Engineer: The binder covers a mostly nonpolar helical face near the N-terminus of an HNH endonuclease from Halomonas. The target sequence is MLKSMLKIAQNTINSKTGSGYRKIYLSRYQQDEHACAGCKSTFPTSRIQVDHIIPQKHGGSNAITNLQAMCAPCNNAKSAKIDQLALKYSGAALVREIKKIYR

The starting binder is SMLNQLKATYREASSYLAGAKSLDEAVKLSKEFDILASAIDIILEDLGRPDPDYEDLERKFQAASDRAINKFDQ

The two are predicted to dock like this:
């Protein structure tokens, strides 16, 4: 049962990753400027990246509750920090450490 | 429904994690159930409504994951 449900879950996730989670986020938040979740400065839509709070490679979904606006510098810093955490944590423990810092 | 099937499997997380025999197994199971949660999140976002039963299941999963990892992380 678990294996078959994991295949269904992965197919569901895959069908959304190619459909543009950026488009989903921006359709929900249609303002011309967005606050960066990292530095809190505002940026025009063209200068923000739609970021997975929990990265997809660690099981993060495309759900709106797992998406945030970030400028490129803050997004790069987040990626570096998560790489550091991944040296010590994996699976659910890594997700918990990410949530302590980023939500 | 697919949502109900995914939720039914996700409800089993505590049993799977309690049966883990190593830290590696507990971490692997936690990651697998995170994949189920990601799919459920996608479906619920498409439906546009909260699901308190699922929110309770997620809390129970986090507690079970913590217990399983702590059991081996001494």

What holds them together?

Analyst: Binder helices 1 and 2 pack against target L2, M5, L6, I8, A9, T12 and I13, and binder D46 forms a salt bridge with target K16. Every structure here, and every gain, loss or tie, is a computational estimate rather than a measurement.

Engineer: Each round modifies the working design, the best binder so far. Does A13G/E58M/S65A reduce binding?

Analyst: No, predicted binding holds. The pose shifts, but binder position 13 in helix 1 and positions 58 and 65 in helix 3 have no steady target contact before or after. The starting binder remains the working design.

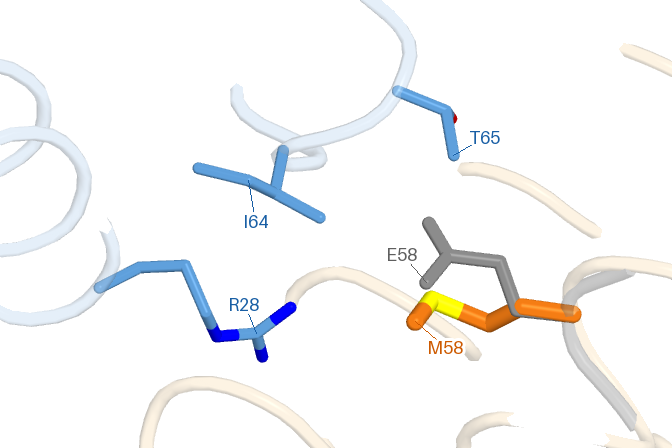
Binder E58M near target R28, I64 and T65, with the old side chain gray, the new one orange and target residues blue. These views use one predicted model apiece and draw its polar contacts as dashes; only those that persist from model to model count as bonds in the text.

Engineer: Does D34E/Q62F/S65A improve binding?

Analyst: No, predicted binding is worse, with no reliable placement on the target. None of these residues, in binder helices 2 and 3, had a steady contact to lose, so the contacts don't explain it.

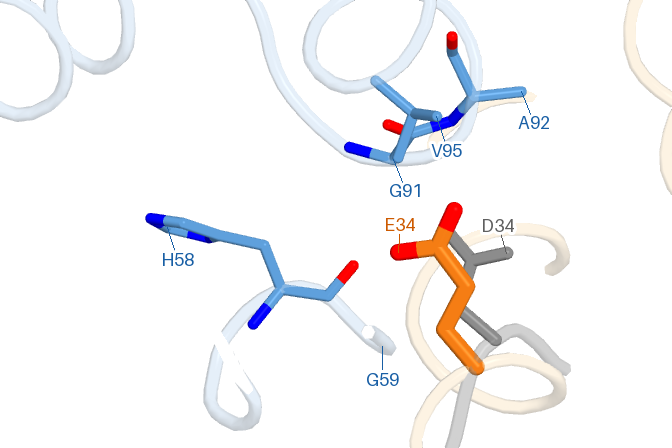
Binder D34E with target H58, G59, G91, A92 and V95.

Engineer: Does Q5M/L29K/E32K give the target a stronger partner?

Analyst: No, a predicted weaker one, whose docking is uncertain. In the working design, binder Q5 rests on target M5, binder L29 grazes target L2, and binder E32 lies against target L6. Two new positive charges beside those leucines may be unfavorable, though no replacement is isolated.

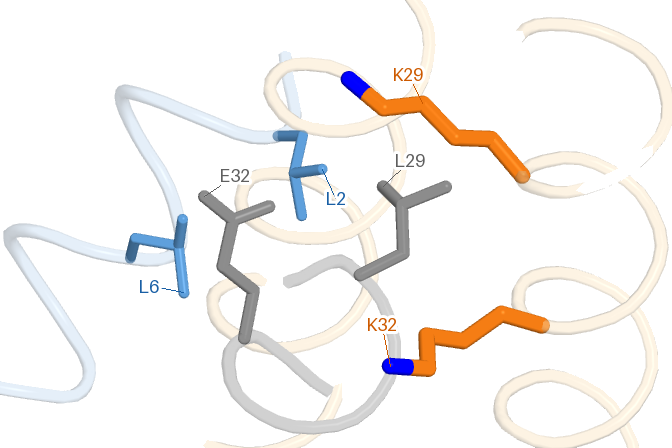
Binder E32K and L29K with target L2 and L6.

Engineer: Is binding worse or better with D34E alone?

Analyst: Most likely neither, by prediction. The pose moves, but the longer acid in binder helix 2 finds no steady partner, just like the shorter one. It isn't kept.

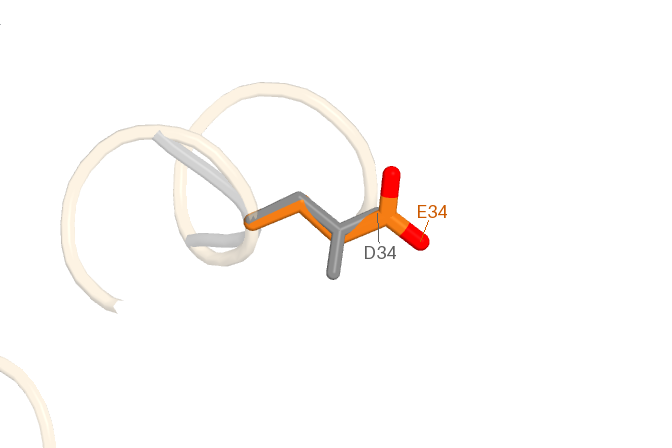
Binder D34E, with no target residue close enough to draw.

Engineer: Does D34E/Q62F/D66R reduce binding?

Analyst: No, modelled binding holds in a shifted pose, with all three positions still lacking steady contacts. D34E and Q62F can evidently be tolerated together, so round 2's loss seems to depend on the combination.

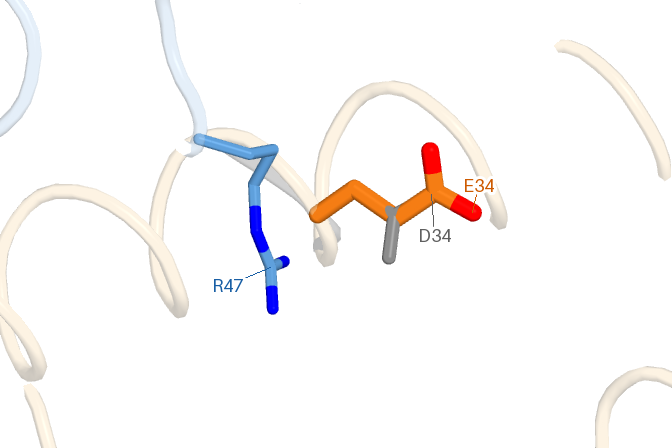
Binder D34E with target R47.

Engineer: Does E32I/L36F/S65P improve binding?

Analyst: No, it is predicted to worsen it, and no dependable pose emerges. Binder E32 and L36 both met target L6, and L36 also met target M5. A bulky ring could crowd that patch, while proline could disrupt binder helix 3.

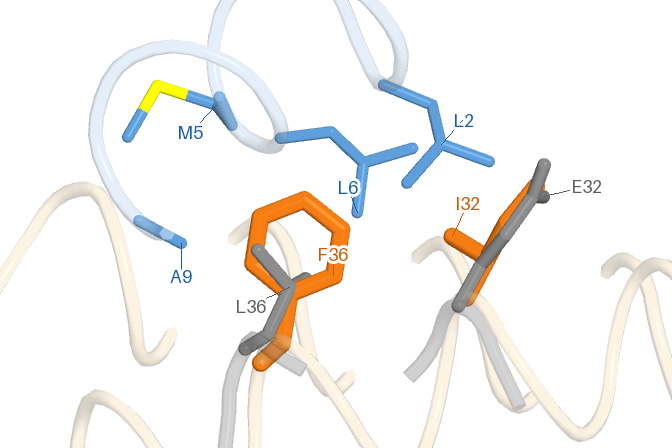
Binder L36F and E32I with target L2, M5, L6 and A9.

Engineer: Does V27I make a stronger partner?

Analyst: No, an equivalent one in the predictions. Binder V27, in helix 2, had no steady contact. In a shifted pose, isoleucine just brushes target G59, probably too lightly to matter.

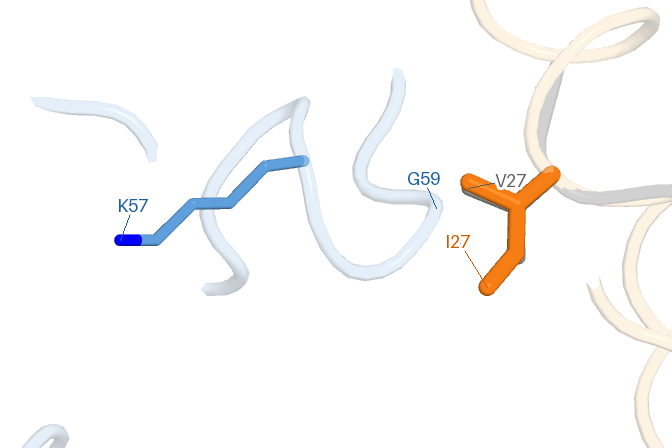
Binder V27I with target K57 and G59.

Engineer: Does binding get worse or better with I35P/L36Y/S38L?

Analyst: Most likely worse, as the model can't place it with confidence. Binder I35 covered target L6, binder L36 covered target M5 and L6, and binder S38 touched target I13. Proline may distort helix 2 while two larger side chains strain the fit, but their effects can't be separated.

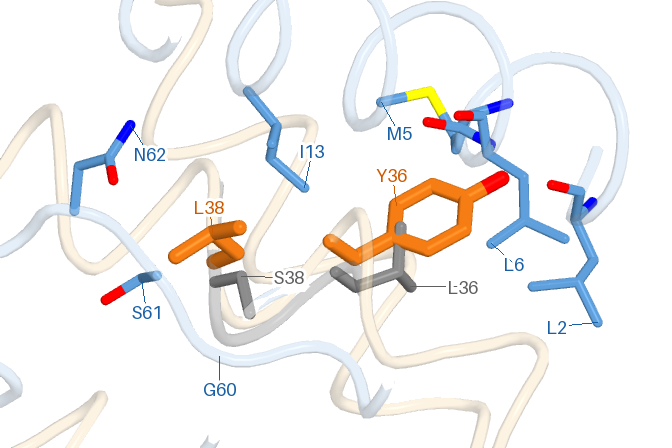
Binder L36Y and S38L with target L2, M5, L6, I13, G60, S61 and N62.

Engineer: Does I42L/E58Q/S65G reduce binding?

Analyst: Yes, it reduces predicted binding and leaves the pose unresolved. Only binder I42 had steady contacts, with target I13 and K16. Leucine's different branching might fit there less well, or glycine might loosen helix 3.

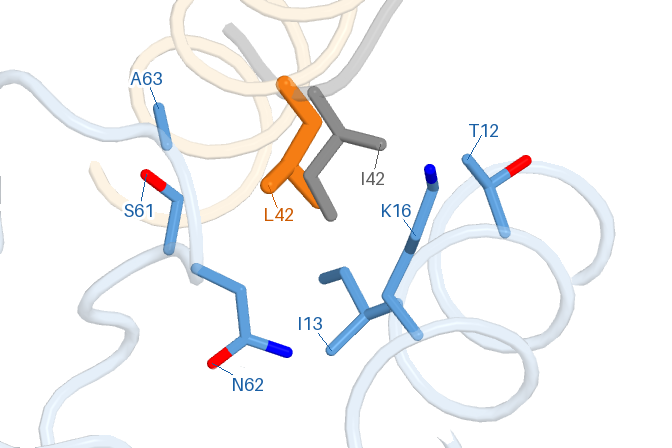
Binder I42L with target T12, I13, K16, S61, N62 and A63.

Engineer: Does M2I/E32R/S65A improve binding?

Analyst: No, computed binding is worse, without a trustworthy pose. Binder M2 lay on target I8, and binder E32 on target L6. Lysine, isoleucine and arginine at binder position 32 have all appeared in weaker variants, suggesting that glutamate suits it, though each came with other replacements.

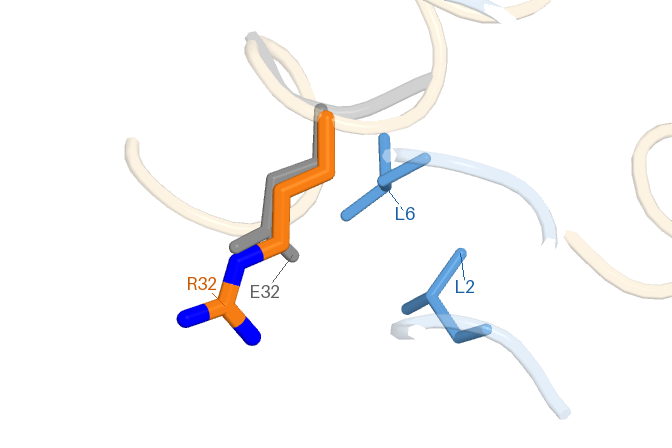
Binder E32R with target L2 and L6.

Engineer: Does D46E give the target a stronger partner?

Analyst: No, the prediction is an equivalent one. The pose shifts, but either acid on binder helix 2 forms the salt bridge with target K16, so charge seems to matter more than length.

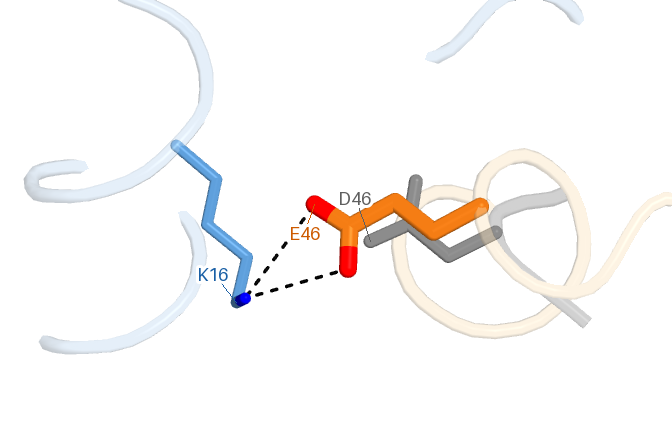
Binder D46E with target K16.

Engineer: Is binding worse or better with Q5A?

Analyst: Neither, most likely, in the model. Alanine in binder helix 1 still touches target M5, so glutamine's amide appears dispensable. As the pose shifts, binder D34 meets target A63 and binder E58 pairs with target R28, without a net gain. The working design is still the starting binder.

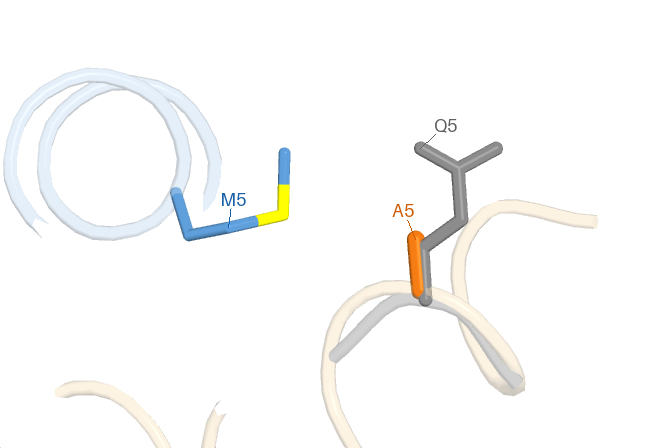
Binder Q5A with target M5.

Engineer: Does I69M reduce binding?

Analyst: No, it greatly increases predicted binding. Binder I69, in helix 3, had no steady contact, whereas methionine nestles against target V95 and R96. The pose shifts, and binder L23 gains contacts with target A92, A93 and R96. Methionine's longer, flexible chain plausibly reaches nonpolar surface that isoleucine cannot, helping engage a second target helix. This becomes the working design.

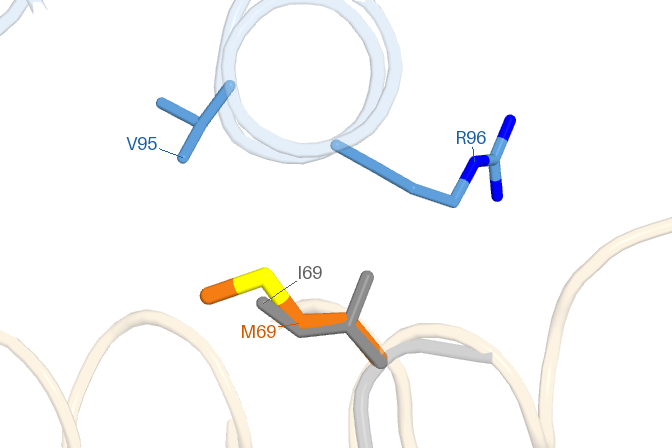
Binder I69M with target V95 and R96.

Engineer: On that background, does K31D/D34E/D46E improve binding?

Analyst: Yes, predicted binding improves, and all three are carried forward. Binder K31 rested on target G59, which aspartate only skims. Binder D34 touched and hydrogen-bonded to target S61; glutamate keeps that bond, adds one to target T65 and contacts target A63. Binder E46 retains the bridge to target K16, and binder F61 now meets target T65.

D34E and D46E were each neutral earlier. Glutamate's reach at position 34 may be useful now that it sits against this target loop, but no replacement can take sole credit.

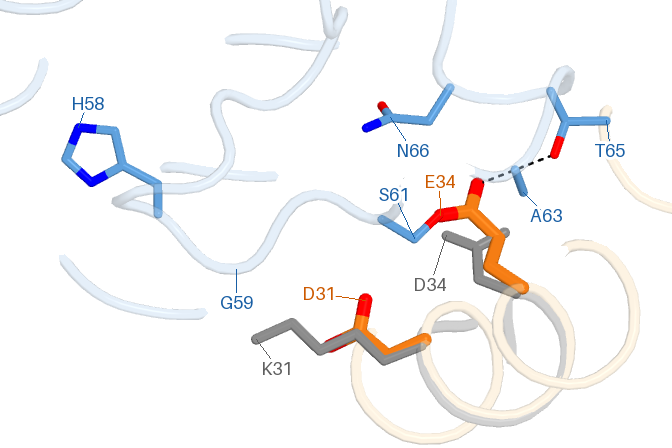
Binder D34E and K31D with target H58, G59, S61, A63, T65 and N66.

Engineer: Does L23F make a stronger partner?

Analyst: No, a far weaker one by prediction. Binder L23, in helix 2, fitted against target A92, A93 and R96, while phenylalanine only grazes R96. Binder V27 loses target A92, binder L6 loses target A9, and binder D41 loses its hydrogen bond to the backbone of target I64. New contacts from binder I42 to target T12 and I24, and from binder E45 to target K23, don't compensate. The ring is probably too bulky for this site.

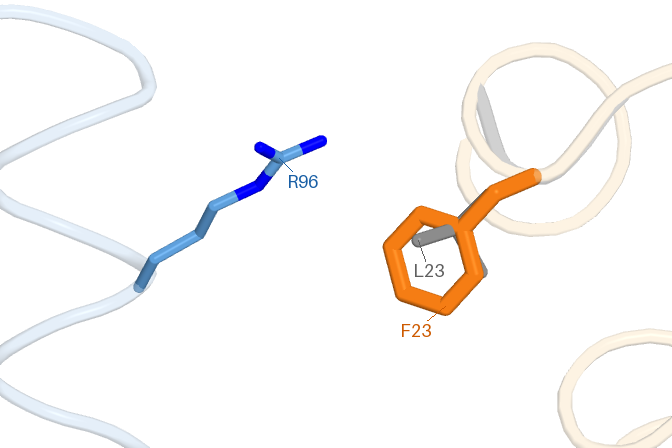
Binder L23F with target R96.

Engineer: Does binding get worse or better with Q5E/F33L/S65N?

Analyst: Most likely far worse, with no convincing modelled pose. Binder Q5 contacted target M5, binder F33 contacted target L2, and binder S65 lightly touched target K99. A charge beside methionine or reduced cover for leucine could contribute, but neither is tested alone.

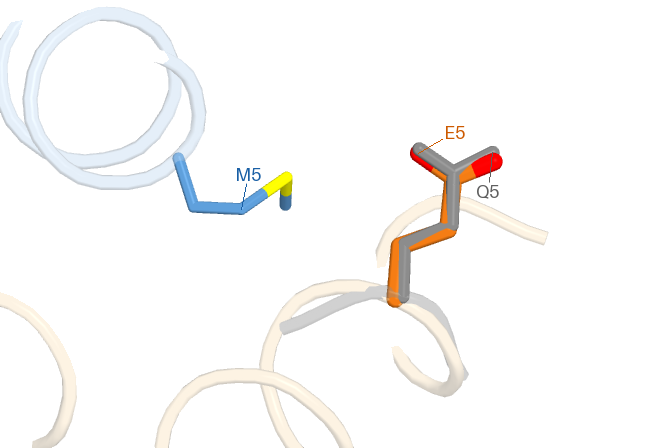
Binder Q5E with target M5.

Engineer: Which design comes out best overall?

Analyst: The one from round 14, carrying K31D/D34E/D46E/I69M. It has a confidently modelled interface and is predicted to bind far better than the start. Its sequence is SMLNQLKATYREASSYLAGAKSLDEAVKLSDEFEILASAIDIILEELGRPDPDYEDLERKFQAASDRAMNKFDQ

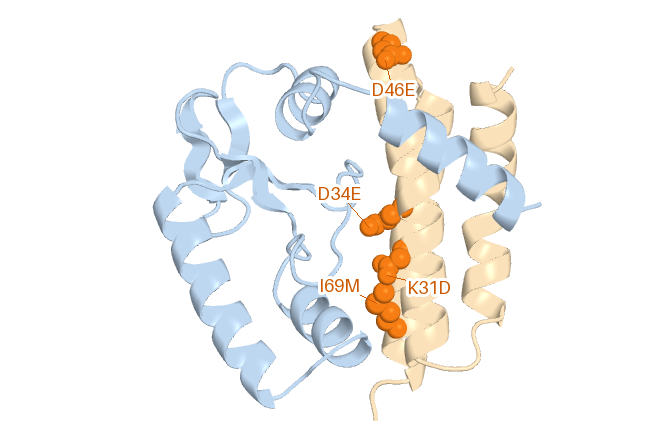
The final complex, with the target pale blue, the binder pale orange and side chains changed from the start as orange spheres.

Engineer: What does this target want from a binder?

Analyst: The predictions favor nonpolar cover on two target helices. Binder M2, L6, F33, I35, L36, A39, I42 and I43 cover the stretch from target L2 to I13. Binder L23, V27 and M69 cover target A92, A93, V95 and R96, with leucine preferred over phenylalanine at 23 and methionine over isoleucine at 69.

Around these patches they favor acids. Binder E34 hydrogen-bonds to target S61 and T65, binder E45 and E46 pair with target K16, and binder D41, E55 and E58 pair with target R28. Binder D66 pairs with target R103, and binder D73 with target R96 and K100, although it lies near the like charge of target E97.

The clearest thing to avoid is phenylalanine at binder position 23. With less certainty, since the replacements came in groups, the predictions also disfavor aromatic rings at 36, positive charge at 32 and prolines within the binder's helices.